# Nanobody mutations at the interface with a bacterial competence protein

The target is a bacterial competence protein.

Target sequence: MKFSIVNGQRQEAQPSLSGRCPVCDQAMIAKCGEVNIWHWAHKGRRVCDPWWENETEWHRAWKGQFPEKWQEIVHHADSGEKHIADVKTDQGWVIEFQHSFIRPEERRSRDAFYPKLAWVVNGARRKRDSEQFRNALIHGRHDGSNARIRIPFADECALLRDWAGCDAPVFIDFGAGPTLWWILRGAPGGSVEVAPFARSDFIEILRGGATQKAREFEEFVNSLRNPASRAEAQPTAQALNRTETSAASGVPQYRMQMIRRSRRL

Starting nanobody, numbered sequentially along the chain: EVQLVESGGGLVQAGESLRLSCAASGSTSLILEMGWYRQPPGKQREGVAAIDEFGSTTYAESVKGRFAISKANAKNTVYLQMNSLRPEDTAVYYCKVDRILKSYWGQGTQVTVSS

Computed backbone of the complex, before any changes:
Amino acid sequence: MKFSIVNGQRQEAQPSLSGRCPVCDQAMIAKCGEVNIWHWAHKGRRVCDPWWENETEWHRAWKGQFPEKWQEIVHHADSGEKHIADVKTDQGWVIEFQHSFIRPEERRSRDAFYPKLAWVVNGARRKRDSEQFRNALIHGRHDGSNARIRIPFADECALLRDWAGCDAPVFIDFGAGPTLWWILRGAPGGSVEVAPFARSDFIEILRGGATQKAREFEEFVNSLRNPASRAEAQPTAQALNRTETSAASGVPQYRMQMIRRSRRL
Amino acid sequence: EVQLVESGGGLVQAGESLRLSCAASGSTSLILEMGWYRQPPGKQREGVAAIDEFGSTTYAESVKGRFAISKANAKNTVYLQMNSLRPEDTAVYYCKVDRILKSYWGQGTQVTVSS
């Protein structure tokens, strides 16, 4: 965790600090080593949030794009169930930053638990994921009306298989350049639609509160359940020839680098 | 909805330049790409140039090196600088905005290049 309670205030981990969990009030240890990003861990058995994954530099960098008052917010369900949202905005958006594999059942439980959820998925964790996604785009096709909407061969990409059919919007971050890949629609074993989306626009929109951009984003997300809204007729036109490099912008190419003992896991 | 206002068309002589402008208003979030298409007399509408939200540009082979697309993000405006114009560039030029769900077209502006 980034924050614990120290002297009645939320505070980041520092050497020699002791803290209390904001959820379960258990003692927390400041983990301030040389290798991992500084974080809080429960001193004893973890009891407050079974959905917790260990904080990475990737998670910290994403949370840091949002005000500290929105970071690591405890959400209480009517059932008495408690979970820590990575970010909860003033407009009620929950943003979850997912680094590790998550089972489809757990993902569906989070989608049902948070009324307004957006996922940001680390696509750069495994070398093969970026290459599979890039190849799925190259071998796929473009939407007939809007060439920026892509229809990849999702069966060749573990990220698309794992995240297709999520009801909440999913944004894949490959860590290269300004692009997120938005999974617009899809089903496991079915067709998947994706579009490139600016990282800066994602951040601006989710920070933006009651802005026109933020309202339009929410309206679009809500409308994705209506397939007919995509079938609007277009004037017949000869399309521009878009290269493979342009079409896969923000997806890194991994060459045959031997990344020992920490990748593919 | 998006409204598009095009300007800058006209009559010029071969070798001269024109600059087209297209201002987008209304629901201008979630714009993935802005571009220019043209319809020569008696021919199919064809893509000329496009610029995406990242500033990456695409050009038709027939206009590379002569035309330049740019945008002013704060104004939601796209420009087409057309240099070294040829009689073959004579067409109605259309602005296109690709919003994530829907594409929008301008009314068109006539460009005529006399020899």

All structures and mutation effects described here come from computational prediction, not from measurement.

## CDR3 at position 100

The mutation p.Ile100Thr replaces a binder side chain that rests against target Trp182, Leu184 and Phe220. It is predicted to diminish binding sharply. Thr100 only grazes the target, the nanobody shifts, and binder Gly26 and Ser29 lose their hydrogen bonds to target Gln212 and Glu216. Threonine is probably too small and polar to cover this hydrophobic patch.

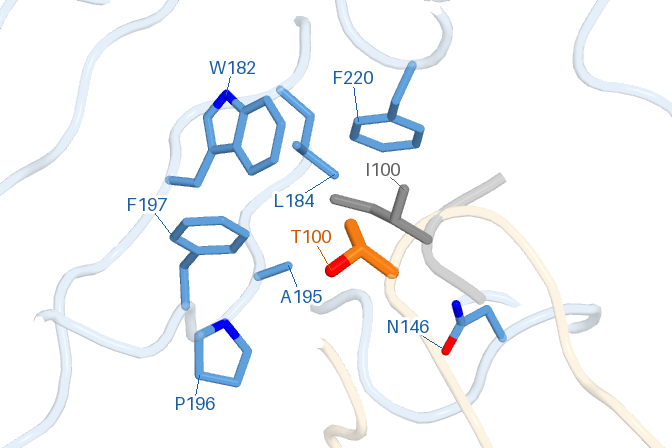
The p.Ile100Thr site, with the old side chain in gray, the new one in orange and target residues, including Trp182, Leu184 and Phe220, in blue. These views use one predicted model apiece and draw its polar contacts as dashes; the text follows the consensus of the predictions, so the two can differ.

Again from the starting design, p.Ile100Met offers the same patch a longer, unbranched side chain. This mutant scores far below the start. It has no reliably predicted pose, so contacts cannot explain the result, though hydrophobicity alone appears insufficient here.

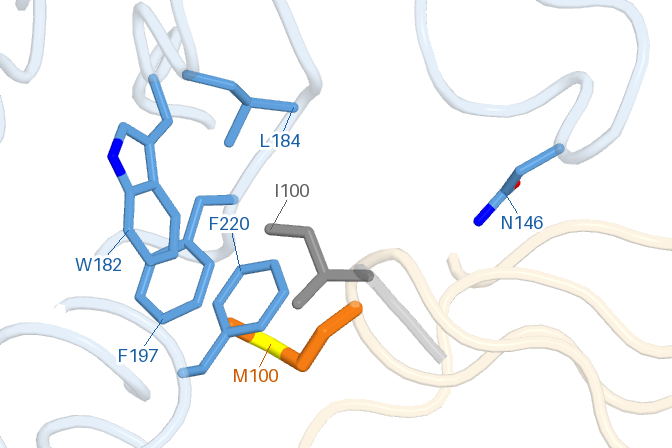
Binder p.Ile100Met beside target Trp182, Leu184, Phe197 and Phe220.

## CDR2 and the surroundings of target Arg148

In CDR2, p.Glu53Gln swaps an acid for an amide where the binder only brushes target Pro196, Phe197 and Ala198. A large boost in binding is predicted, and the mutant becomes the running best. Gln53 forms a hydrogen bond to the backbone of target Pro196, while binder Arg45 gains contact with target Pro235. The new bond may help, but the benefit could come mainly from removing a negative charge beside a largely nonpolar surface and target Asp201.

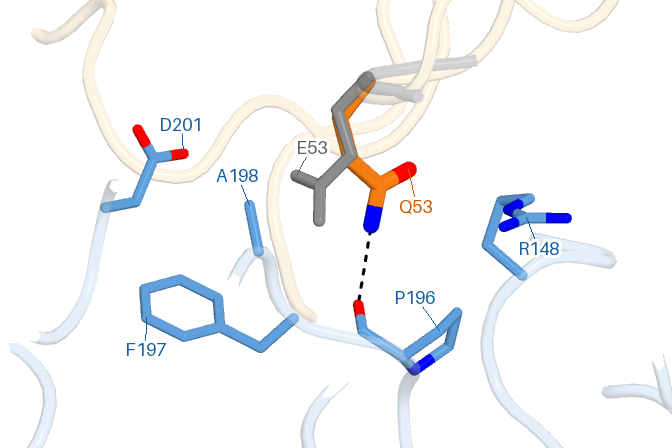
Binder p.Glu53Gln with target Pro196, Phe197, Ala198 and Asp201.

With Gln53 carried forward, p.Phe54Gly removes a binder ring that lies against target Pro178, Thr179, Phe197 and Ala198. The result scores far below the running best. Gly54 makes no lasting contact, and the binder also loses the Gln53 hydrogen bond, the Lys102 salt bridge to target Glu232 and the Trp105 contact with target Pro235. The ring seems to steady the interface well beyond its own site.

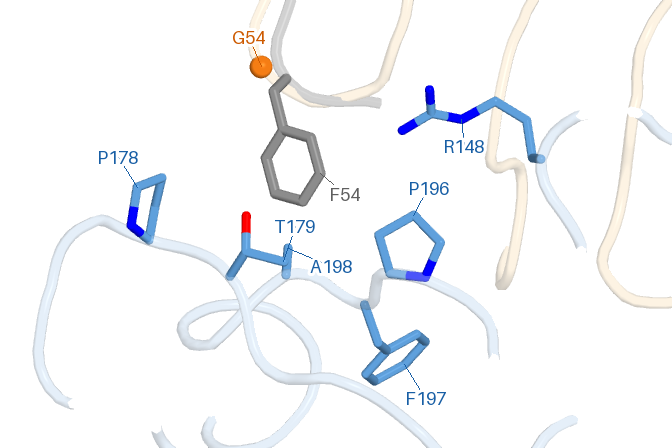
Target Pro178, Thr179, Phe197 and Ala198 around binder p.Phe54Gly.

Binder Asp52 sits against target Arg148 and forms a salt bridge with it, and p.Asp52Gly deletes this side chain. Predicted binding is greatly diminished. The nanobody cannot be placed with confidence, but the lost charge pair and a looser loop are plausible causes.

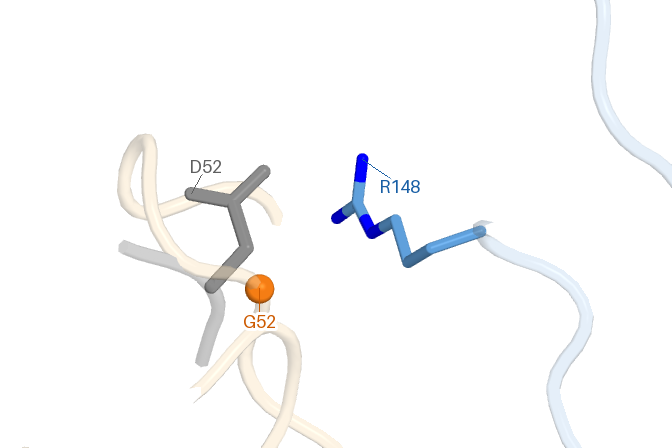
Binder p.Asp52Gly next to target Arg148.

The mutation p.Phe54Leu puts an aliphatic group in place of the binder ring that spans target Pro178, Thr179, Phe197 and Ala198. It scores far below the running best. Leu54 still reaches target Pro178 and Ala198 but gives up Thr179 and Phe197, which suggests that the site needs the breadth of a flat ring.

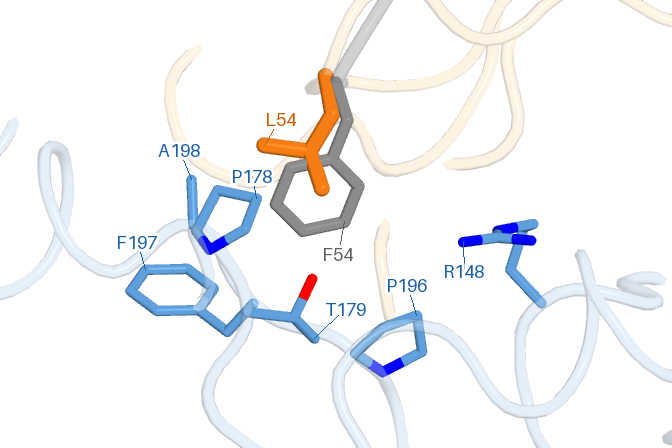
Binder p.Phe54Leu with target Pro178, Thr179, Phe197 and Ala198.

In CDR1, p.Leu32Ile exchanges a binder leucine that leans on target Arg148 for its isomer. The change is predicted to diminish binding strongly. Ile32 still touches that arginine, so the contacts do not account for the drop. Branching closer to the backbone may suit the loop poorly.

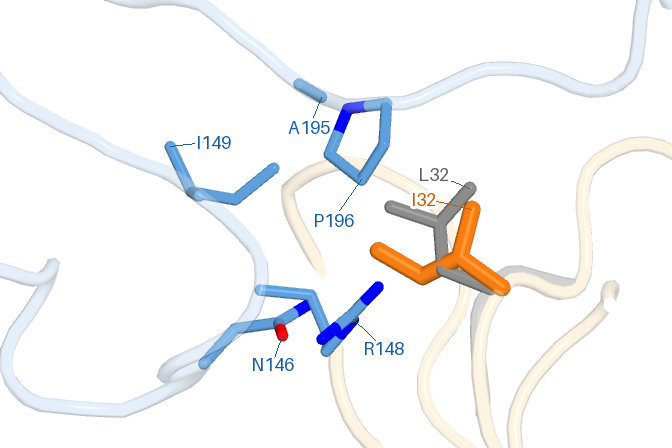
Binder p.Leu32Ile among target Asn146, Arg148 and Ile149.

## The CDR1 and CDR2 contact surfaces

With p.Phe54Glu, an acid takes the place of the binder ring covering target Pro178, Thr179, Phe197 and Ala198. Relative to the running best, predicted binding is much diminished. Glu54 touches target Pro178 and hydrogen-bonds to Thr179, but the other ring contacts and the binder's Gln53 hydrogen bond disappear. The new polar contact probably cannot repay the lost packing and the cost of partly burying a charge.

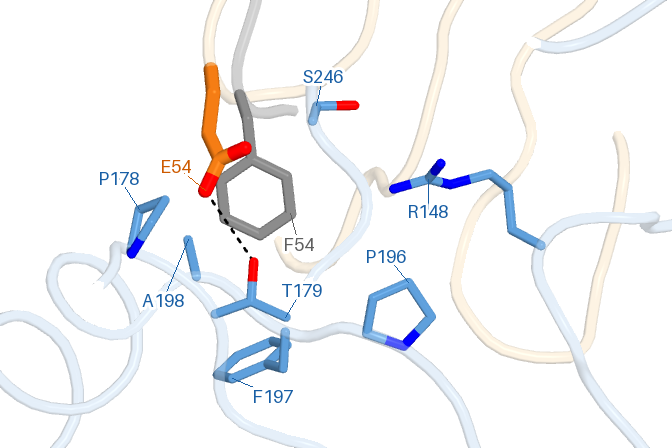
Target Pro178, Thr179, Pro196 and Phe197 around binder p.Phe54Glu.

Binder Ser29, altered by p.Ser29Asp, lies against target Lys213 and Glu216 and hydrogen-bonds to the latter through both side chain and backbone. The mutant scores far below the running best. No dependable pose emerges, although repulsion between the new aspartate and target Glu216 is a reasonable inference.

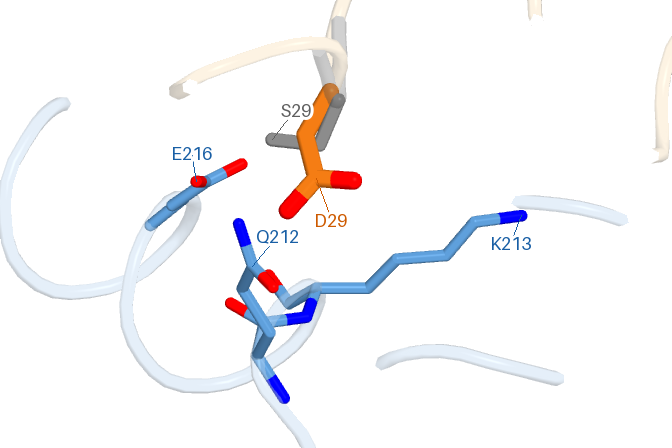
The p.Ser29Asp mutant overlaid on the earlier design's pose, with target Gln212, Lys213 and Glu216.

The mutation p.Glu33Tyr replaces a binder glutamate that contacts target Arg148 and forms a salt bridge with target Arg242. It is predicted to diminish binding by a wide margin. Tyr33 keeps the Arg148 contact but loses the bridge, and the pose moves. The backbone of binder Ile100 gains a hydrogen bond to target Asn146, while binder Tyr37 and Arg45 lose their packing against the target's Pro235 to Ala237 stretch. The charge pair likely helps hold this target loop against the nanobody framework.

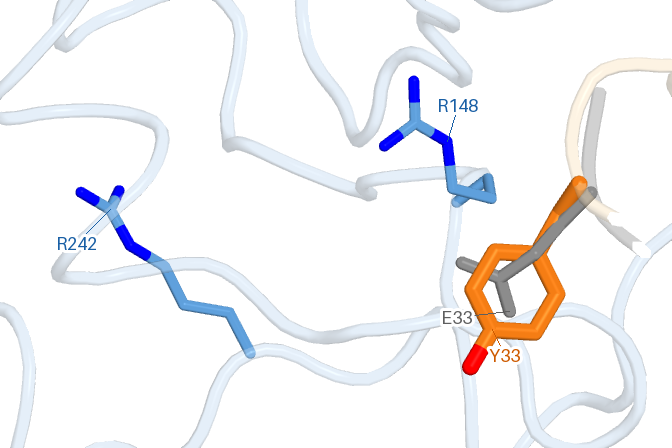
Binder p.Glu33Tyr with target Arg148 and Arg242.

Back in CDR2, p.Phe54Arg introduces a positive charge where the binder ring meets target Pro178, Thr179, Phe197 and Ala198. This mutant scores far below the running best. Its placement is uncertain, but a flexible, charged side chain is presumably a poor match for this mostly nonpolar surface.

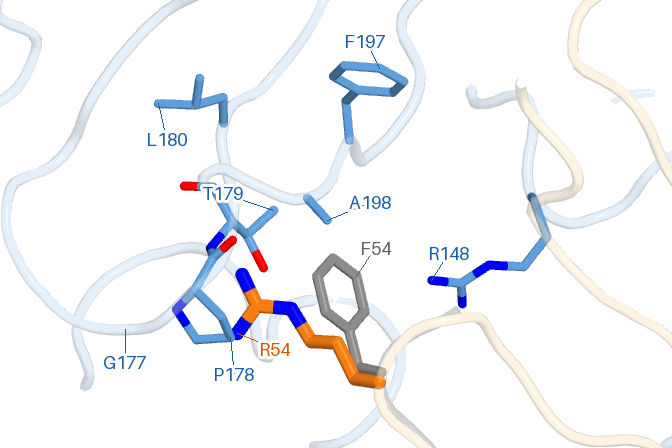
The p.Phe54Arg mutant overlaid on the earlier design's pose, with target Pro178, Thr179, Phe197 and Ala198.

## CDR3 and CDR2 near target Pro196 and Phe220

Still in the Gln53 background, p.Ile100Tyr places an aromatic ring where binder Ile100 meets target Trp182, Leu184 and Phe220. Predicted binding is essentially unchanged, and isoleucine is retained. Tyr100 keeps those contacts, adds target Ala195 and Phe197, and hydrogen-bonds to the backbone of target Pro196. Binder Leu32 also reaches that proline, but binder Arg99 loses its backbone hydrogen bond to target Asn146. The patch appears to accept a ring, with gains and losses roughly cancelling.

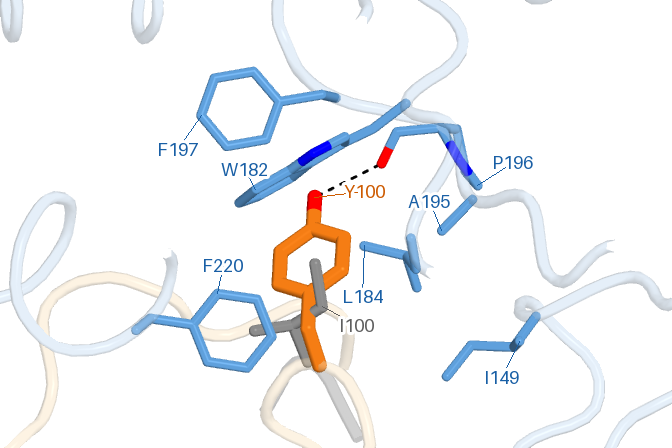
Binder p.Ile100Tyr among target Trp182, Leu184, Pro196, Phe197 and Phe220.

The mutation p.Gln53Thr shortens the binder side chain that hydrogen-bonds to the backbone of target Pro196. The mutant scores about level with the running best, which keeps Gln53. Thr53 lacks the bond and only skims target Asp201. This suggests that the earlier gain at this position owes more to losing glutamate's charge than to forming the bond.

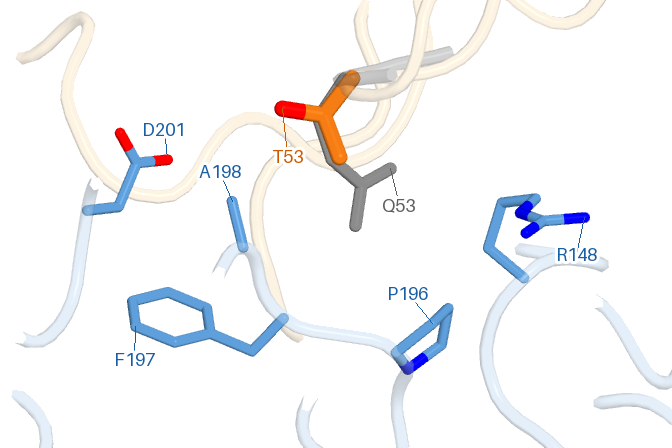
Binder p.Gln53Thr with target Arg148, Pro196 and Asp201.

In CDR3, p.Leu101Gln substitutes a polar amide for a binder leucine that contacts target Ile149, Arg185 and Phe220. It is predicted to boost binding and joins the running best. Of those partners, Gln101 keeps only Phe220, while binder Lys102 gains packing against target Glu232. Elsewhere, binder Ser29 loses its backbone hydrogen bond to target Glu216, and binder Leu30 and Phe54 lose contact with target Phe220 and Phe197, respectively. These changes do not readily explain the improvement, though an amide may be more comfortable near the charge of target Arg185.

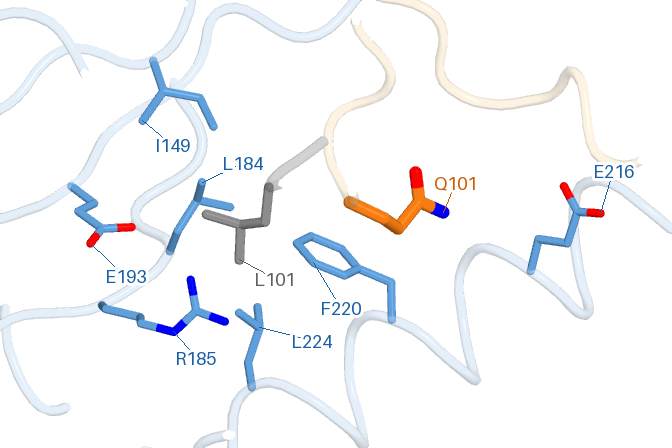
Binder p.Leu101Gln beside target Ile149, Arg185 and Phe220.

## The whole interface

The best design overall carries p.Glu53Gln/p.Leu101Gln, scores far above the starting nanobody and has a confidently predicted interface.

Final sequence: EVQLVESGGGLVQAGESLRLSCAASGSTSLILEMGWYRQPPGKQREGVAAIDQFGSTTYAESVKGRFAISKANAKNTVYLQMNSLRPEDTAVYYCKVDRIQKSYWGQGTQVTVSS

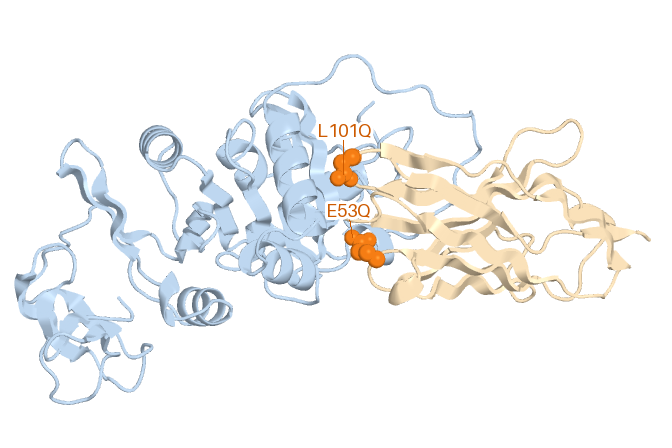
The final complex, with the target in pale blue, the binder in pale orange and the p.Glu53Gln/p.Leu101Gln side chains as orange spheres.

The predictions favor a binder that covers the target's nonpolar patches with well-fitting side chains. At binder position 54, phenylalanine against target Pro178, Thr179 and Ala198 is preferred to glycine, leucine, glutamate or arginine. At binder position 100, isoleucine or tyrosine suits target Trp182, Leu184 and Phe220, whereas threonine and methionine do not.

Around these anchors, the predictions favor acidic binder residues that pair with target arginines: Asp52 with Arg148 and Glu33 with Arg242. They disfavor acids at binder position 29, where serine bonds to target Glu216, and at position 53, where neutral glutamine or threonine serves. They also prefer leucine to isoleucine at binder position 32, and glutamine to leucine at position 101.